The site on this SAF domain-containing protein from Actinoplanes lutulentus poses a mixed chemical problem. Its strands expose nonpolar side chains and backbone groups, with charged residues among and around them, so an antibody must cover greasy surface while accommodating polar atoms. All structures and binding effects here are computed predictions, not experimental measurements.

Target: MVGVPVRLADPTALTLVRAGQRVDLLHPGDPGTAVASNALVLEVSGKGDPTTGGLLLALRPDEAERAVAAADQGFAILIRPG

Starting antibody: VH: EVQLVESGGGLIQPGGSLRLSCAASGLDIDSKGMSWVRQAPGKGLEWVSVIYLDIFIFYADSVKGRFTISRDNSKNTLYLQMNSLRAEDTAVYYCARLGFFDHSWGQGTLVTVSS VL: DIQMTQSPSSLSASVGDRVTITCQASQDIRSYLNWYQQKPGKAPKLLIYDATKLETGVPSRFSGSGSGTDFTFTISSLQPEDIATYYCQQYNLKYATFGQGTRLEIK

Predicted starting complex, target first:
């Protein structure tokens, strides 16, 4: 597993997610295609500016490569029921 | 502002134990990865351990089996339990937030292991 | 494991000089690299994060560049207060690895 920082297209979603939850990471340009599935949220972080925060996700190496390749844009997430 | 304040360092004989504490303010550690980093006198920085979610815990090979990282979220405090101490563990130990989105370091606490 | 090789180990320069320190990773670390300044008896201070981004409150004479395996830290015009040891640091979920440090002195 590799820790990968991701930014969200809608940073207000950071208020809805907690460390320890599982999320699907959705491709910014194609939300029908998951970049990562059932990823553990390791932390939720903001620097006091709502546009600068993000999530740290535990991803498999192949998922991490896809996430980095798409990192120019903010991601969407689906929060899995706990 | 974020403040990290380490305590618990001191002089100990080889084979002994110490517990370091890091009191955090301005940062809630329950949702953050927290690290210990050490620096032997005159030497470079060496990462020691990190904790995420109380269940994702990693150690440098040099300390595995001897050191235990933990935290008490109700006290907003990070701990490092150091057992079976060796002379090569002599260092200043820093509590550190080494996040992708933020960074903070404590002032360090000195641990000296010698006979 | 990832090895970080920092060059040079020590450096002397005059006030006003351009100073360059390099750091090479043993494998691709993308842009997950920080640069720190450490003065004697003090904790490290973050200067550059994500290889190129200047931390808040850090003077603009400091900069970073590179990605992948080769990274450069530059002070565009050295000031007397820049005497310190400088470290690069890579990070991932399991490991943070520091370069061995570059001690910078003023002639």
């Amino acid at each position: 597993m590799v820790g990968v920082p991701v930014r969200l297209a809608d940073p207000t979603a950071l208020t809805l997610v907690r460390a320890g939850q599982r999320v699907d990471l959705l491709h910014p340009g194609d939300p029908g295609t998951a970049v990562a599935s059932n990823a553990l949220v390791l932390e939720v972080s903001g620097k006091g500016d709502p546009t600068t925060g993000g999530l740290l996700l535990a991803l498999r190496p192949d998922e991490a490569e896809r996430a980095v390749a798409a990192a120019d844009q903010g991601f969407a997430i689906l929060i899995r029921p706990g | 502002e974020v403040q990290l304040v380490e305590s618990g360092g001191g002089l100990i004989q080889p084979g002994g134990s110490l517990r370091l504490s890091c009191a955090a303010s301005g940062l809630d550690i329950d949702s953050k990865g927290m690290s210990w980093v050490r620096q032997a006198p005159g030497k470079g920085l060496e990462w020691v351990s990190v904790i995420y979610l109380d269940i994702f815990i990693f150690y440098a090979d040099s300390v595995k089996g001897r050191f235990t990282i933990s935290r008490d979220n109700s006290k907003n405090t990070l701990y490092l339990q150091m057992n079976s101490l060796r002379a090569e563990d002599t260092a200043v130990y820093y509590c550190a937030r080494l996040g992708f989105f933020d960074h903070s370091w404590g002032q360090g606490t000195l641990v000296t292991v010698s006979s | 494991d990832i090895q970080m090789t920092q060059s040079p180990s020590s450096l002397s320069a005059s006030v006003g000089d351009r100073v360059t320190i390099t750091c090479q990773a043993s494998q691709d670390i993308r842009s997950y690299l920080n640069w720190y300044q450490q003065k004697p008896g003090k904790a490290p201070k973050l200067l550059i994060y994500d290889a190129t981004k200047l931390e808040t409150g850090v003077p603009s004479r400091f900069s970073g560049s590179g990605s992948g395996t080769d990274f450069t830290f530059t002070i565009s015009s050295l000031q007397p207060e820049d005497i310190a040891t400088y470290y690069c640091q890579q990070y991932n979920l399991k490991y943070a690895t520091f370069g061995q440090g570059t001690r910078l002195e003023i002639k």

Numbering runs sequentially along each chain. Antibody residues are marked heavy or light.

What happens with heavy F100R/F101L and light Y32I? Heavy Phe100 rests on target Pro5 and Leu56, heavy Phe101 on target Pro5, Arg7, Ser45, Gly53 and Gly54, and light Tyr32 on target Pro5.

Result: Predicted binding is essentially unchanged, and the starting design remains the current lead. Heavy Arg100 only grazes the target, heavy Leu101 meets target Ser45 and Thr52, and light Ile32 still covers target Pro5. The contacts do not explain why losing these rings costs so little.

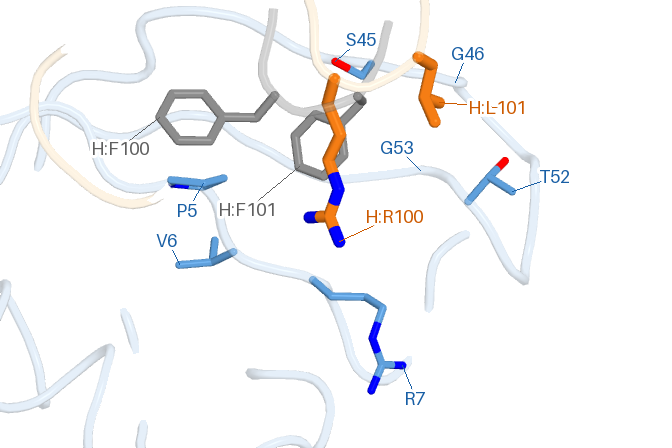
Heavy F100R/F101L near target Pro5, Arg7 and Ser45, with old side chains gray, new ones orange and target residues blue. These views use one predicted model apiece and draw its polar contacts as dashes; the discussion ignores those that don't recur across predictions.

What does heavy S31A do? This CDR-H1 serine lightly touches target Ala19 and Leu42 through Val44.

Result: The predicted effect is neutral, and the change is set aside. Alanine makes the same faint contacts, suggesting that the hydroxyl contributes little.

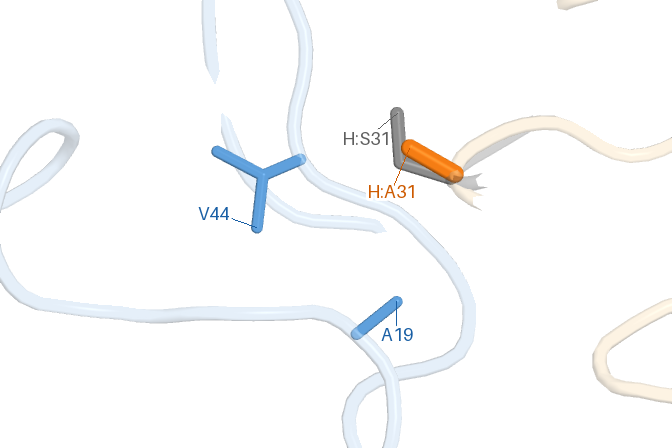
Heavy S31A beside target Ala19 and Val44.

How do heavy G33L/D102N and light R30K fare? The heavy Gly33 backbone hydrogen-bonds to target Glu43. Heavy Asp102 grazes target Ser45 and Lys47, and light Arg30 grazes target Glu65 and Val68.

Result: Predicted binding is sharply reduced, so none is kept. The model cannot place this candidate reliably. Leucine may crowd the close approach that glycine allows, but no change is isolated.

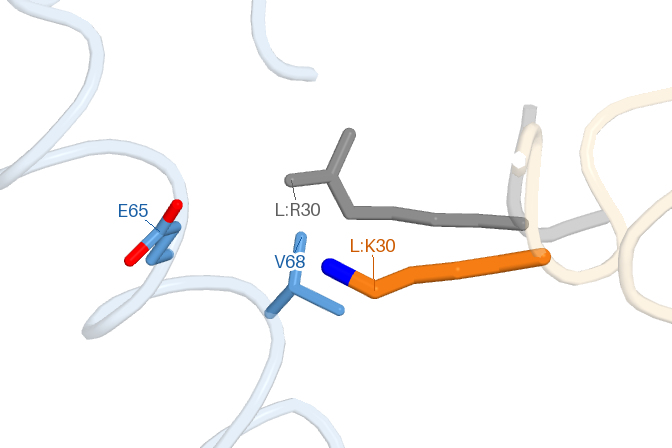
Light R30K overlaid on the earlier pose, near target Glu65 and Val68.

What about heavy K32N? This lysine hydrogen-bonds to target Ser45 and the Val44 backbone.

Result: Predicted binding is about the same, and the lead stands. Asparagine merely brushes target Glu43, so the lysine's bonds appear dispensable.

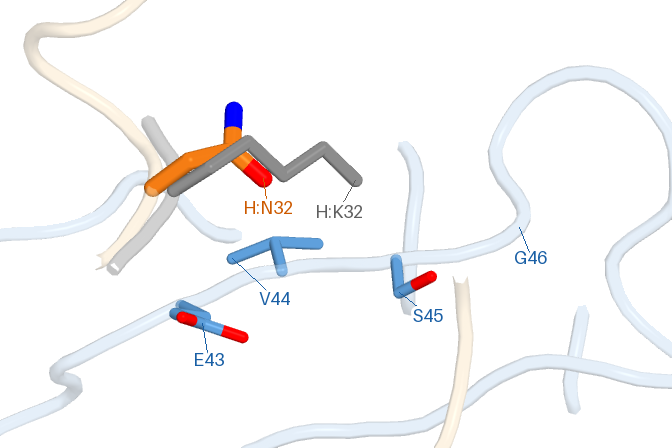
Heavy K32N alongside target Glu43 through Gly46.

And heavy K32H, replacing the same hydrogen-bonding lysine with a ring?

Result: This change is predicted to boost binding and gives the new lead. Histidine only skims target Glu43 through Ser45, but heavy Ser31 gains a backbone-to-backbone hydrogen bond with target Val44, while heavy Arg97 loses its salt bridge to target Glu43. The ring may settle the loop against the strand in a way that asparagine does not.

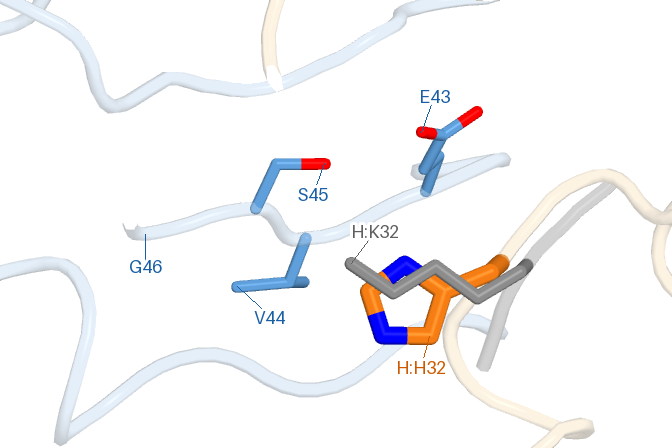
Heavy K32H alongside target Glu43 through Gly46.

What does heavy F101L do alone? In the current lead, this CDR-H3 ring lies against target Pro5, Arg7, Ser45 and Gly53 through Leu55, and its backbone bonds to target Lys47.

Result: Predicted binding is reduced, and phenylalanine stays. Leucine packs only on target Ser45, and the heavy Ser31 backbone bond disappears. A flat ring probably covers this glycine-rich surface better, although the earlier neutral combination containing F101L suggests that the cost depends on context.

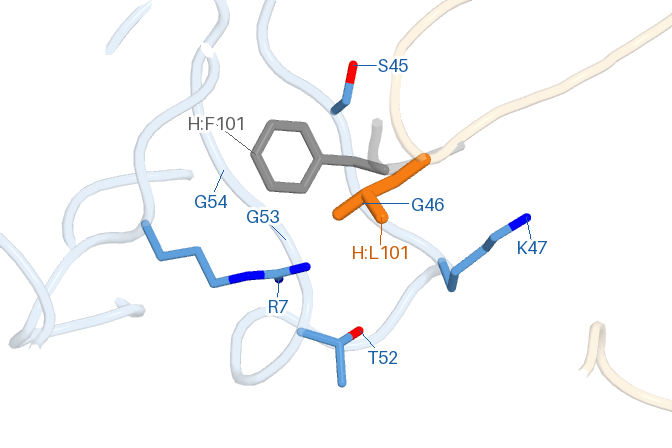
Heavy F101L among target Arg7, Ser45, Lys47, Gly53 and Gly54.

How does heavy I55E compare? This CDR-H2 isoleucine just reaches target Leu40.

Result: Expected affinity holds level, and the change is dropped. Glutamate finds no lasting contact, consistent with a peripheral position.

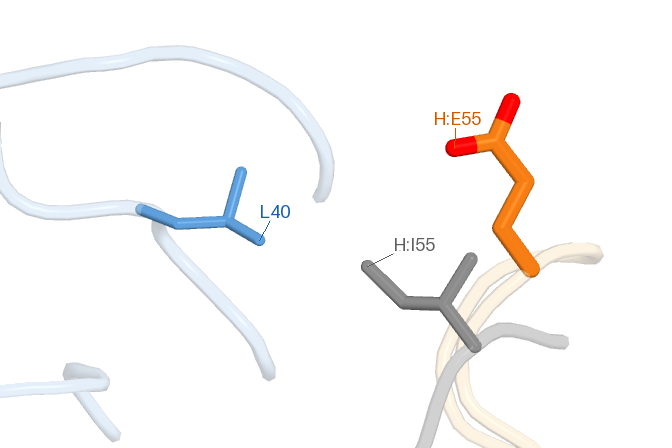
Heavy I55E near target Leu40.

What follows from heavy F56M with light D50W/L93D? Heavy Phe56 covers target Leu40 and Leu42, light Asp50 grazes target Arg7, and light Leu93 rests on target Val2 and Gly3.

Result: The predicted effect is negative, so the lead is retained. Heavy Met56 meets target Met1, Val2, Leu42 and Ala58, light Trp50 meets target Arg7 and Thr52, and light Asp93 hardly touches. The antibody shifts, losing the heavy Ser31 backbone bond and heavy Phe101's packing on target Pro5 and Gly54. The new contacts apparently fail to compensate, though no single change can be blamed.

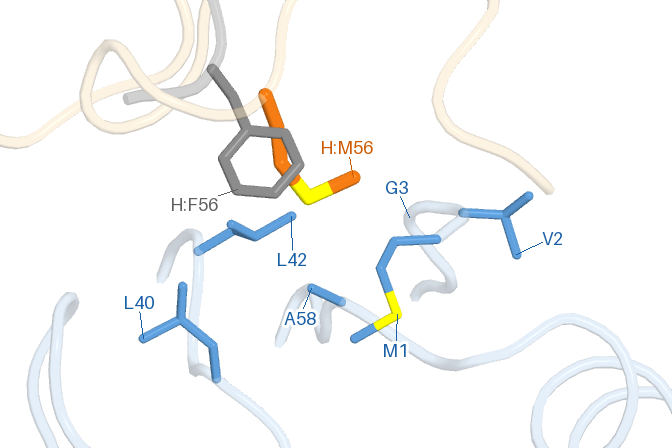
Heavy F56M near target Met1, Val2, Leu40, Leu42 and Ala58.

What if heavy F56Y adds a hydroxyl to the ring covering target Leu40 and Leu42?

Result: Predicted binding is unchanged, and the lead keeps phenylalanine. Tyrosine covers the same leucines, so either ring seems to serve.

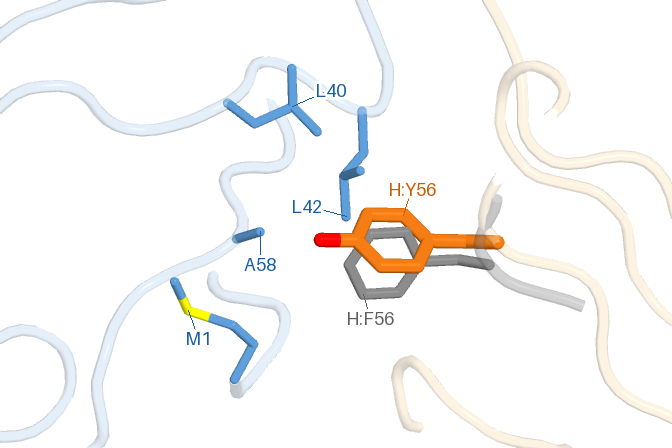
Heavy F56Y beside target Leu40 and Leu42.

Where does heavy G33I/F56L/D102N take the design? Heavy Gly33 bonds through its backbone to target Glu43, heavy Phe56 covers target Leu40 and Leu42, and heavy Asp102 now packs against and hydrogen-bonds to target Ser45.

Result: The combination is expected to reduce affinity and is discarded. Heavy Asn102 hydrogen-bonds to target Glu43, Val44 and Gly46, but heavy Ile33 loses glycine's bond, heavy Leu56 loses steady contact, and the heavy Ser31 backbone bond goes. Bulk at heavy 33 is again suspect, yet both candidates that add it also carry D102N.

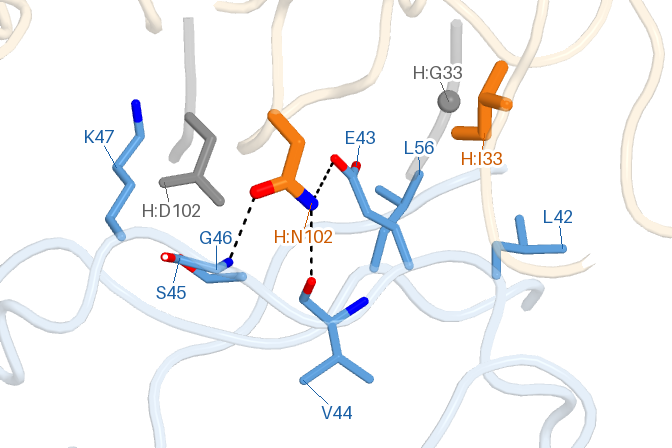
Heavy G33I/D102N near target Leu42 through Lys47 and Leu56.

What comes of light K53D? This CDR-L2 lysine sits near the similarly charged target Arg7.

Result: Predicted binding hardly moves, and lysine remains. Aspartate forms no stable contact, so the repulsion it removes is probably weak.

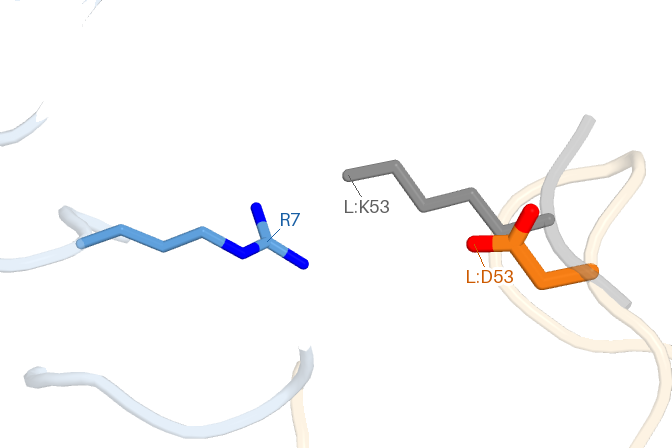
Light K53D near target Arg7.

What is the effect of heavy S31D? The serine currently pairs its backbone with that of target Val44.

Result: Predicted binding is improved, making this the current lead. Aspartate keeps that bond, packs on target Arg18 and Val44, forms salt bridges with target Arg18 and Lys47, and hydrogen-bonds to the target Ala19 backbone. Heavy Asp28 also pairs with target Arg18. The carboxylate likely satisfies basic neighbors that serine and alanine leave unused.

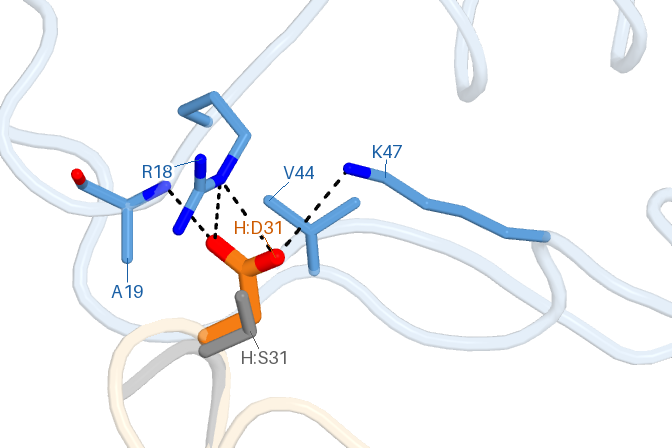
Heavy S31D among target Arg18, Ala19, Val44 and Lys47.

How does heavy F58Y perform? This phenylalanine has no persistent target contact.

Result: The predicted effect is negligible, and the change is left out. Tyrosine likewise stays clear of the target, probably leaving its hydroxyl nothing to add.

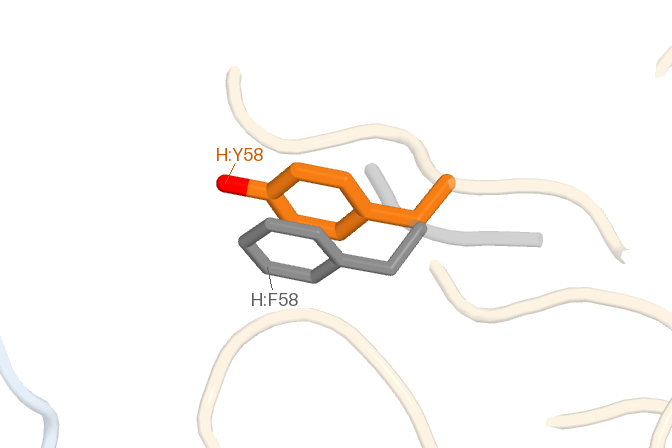
Heavy F58Y, with no target residue close enough to draw.

What about heavy I29F with light Y95S/A96S? None of these residues, in CDR-H1 and CDR-L3, steadily touches the target.

Result: Together they are expected to enhance affinity, and all enter the lead. The replacements also make no steady contact. Heavy Asp28 switches from target Arg18 to Lys47, heavy Tyr52 gains packing on target Glu43, and heavy Leu53 leaves target Leu42. Loop reshaping is plausible, but the contacts neither explain the gain nor single out a change.

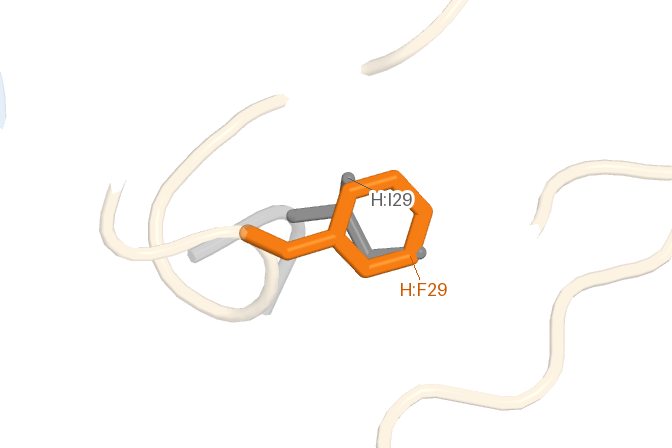
Heavy I29F, with no target residue close enough to draw.

What happens with heavy D31S/H32R and light Y91F? Heavy Asp31 bridges target Arg18 and Lys47, heavy His32 skims target Glu43 through Ser45, and light Tyr91 grazes target Leu56.

Result: This set is predicted to diminish binding and is not adopted. Heavy Ser31 and Arg32 hydrogen-bond to the target Val44 backbone, light Phe91 packs on target Leu56, and heavy Arg97 regains target Glu43. However, the aspartate's salt bridges vanish, and heavy Phe100 leaves target Leu56. Losing the acid probably hurts, given its earlier solo gain, though the other changes may contribute.

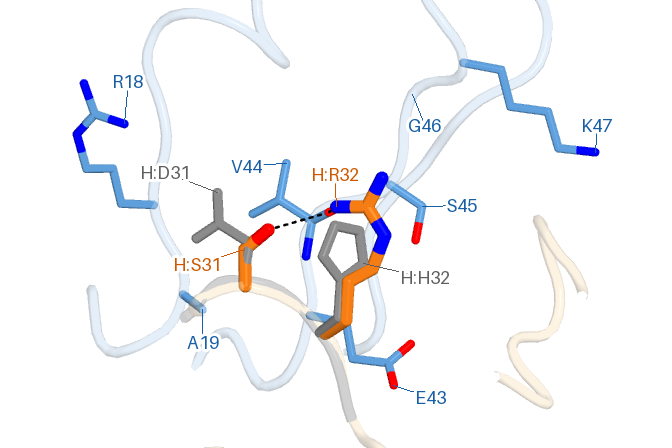
Heavy D31S/H32R near target Arg18, Ala19 and Glu43 through Lys47.

The best design carries heavy I29F/S31D/K32H and light Y95S/A96S. Its predicted binding is greatly improved over the start, with moderate confidence in the modelled interface.

Final antibody: VH: EVQLVESGGGLIQPGGSLRLSCAASGLDFDDHGMSWVRQAPGKGLEWVSVIYLDIFIFYADSVKGRFTISRDNSKNTLYLQMNSLRAEDTAVYYCARLGFFDHSWGQGTLVTVSS VL: DIQMTQSPSSLSASVGDRVTITCQASQDIRSYLNWYQQKPGKAPKLLIYDATKLETGVPSRFSGSGSGTDFTFTISSLQPEDIATYYCQQYNLKSSTFGQGTRLEIK

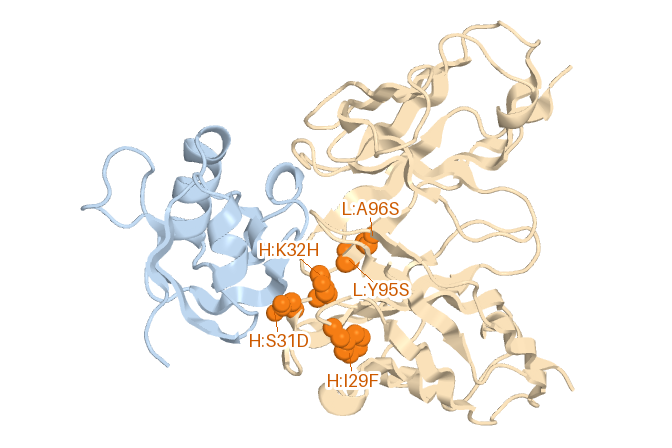
The final complex, target pale blue and antibody pale orange, with side chains that differ from the start as orange spheres.

What does this target want from a binder? The predictions favor an acid at heavy 31, facing target Arg18 and Lys47, with its backbone paired to target Val44 and histidine next door at heavy 32. They favor keeping phenylalanine at heavy 101 over target Pro5 and Gly53 through Leu55, while either phenylalanine or tyrosine at heavy 56 suits target Leu40 and Leu42. Heavy Tyr52, Leu53 and Phe100 and light Tyr32 and Leu93 supply further packing, though none is tested alone.

Less certainly, the predictions favor retaining heavy Gly33 and Asp102 and the combined heavy Phe29 and light Ser95 and Ser96. They argue against bulk at heavy 33 and against trading the backbone pairing or the heavy Asp31 salt bridges for new contacts elsewhere.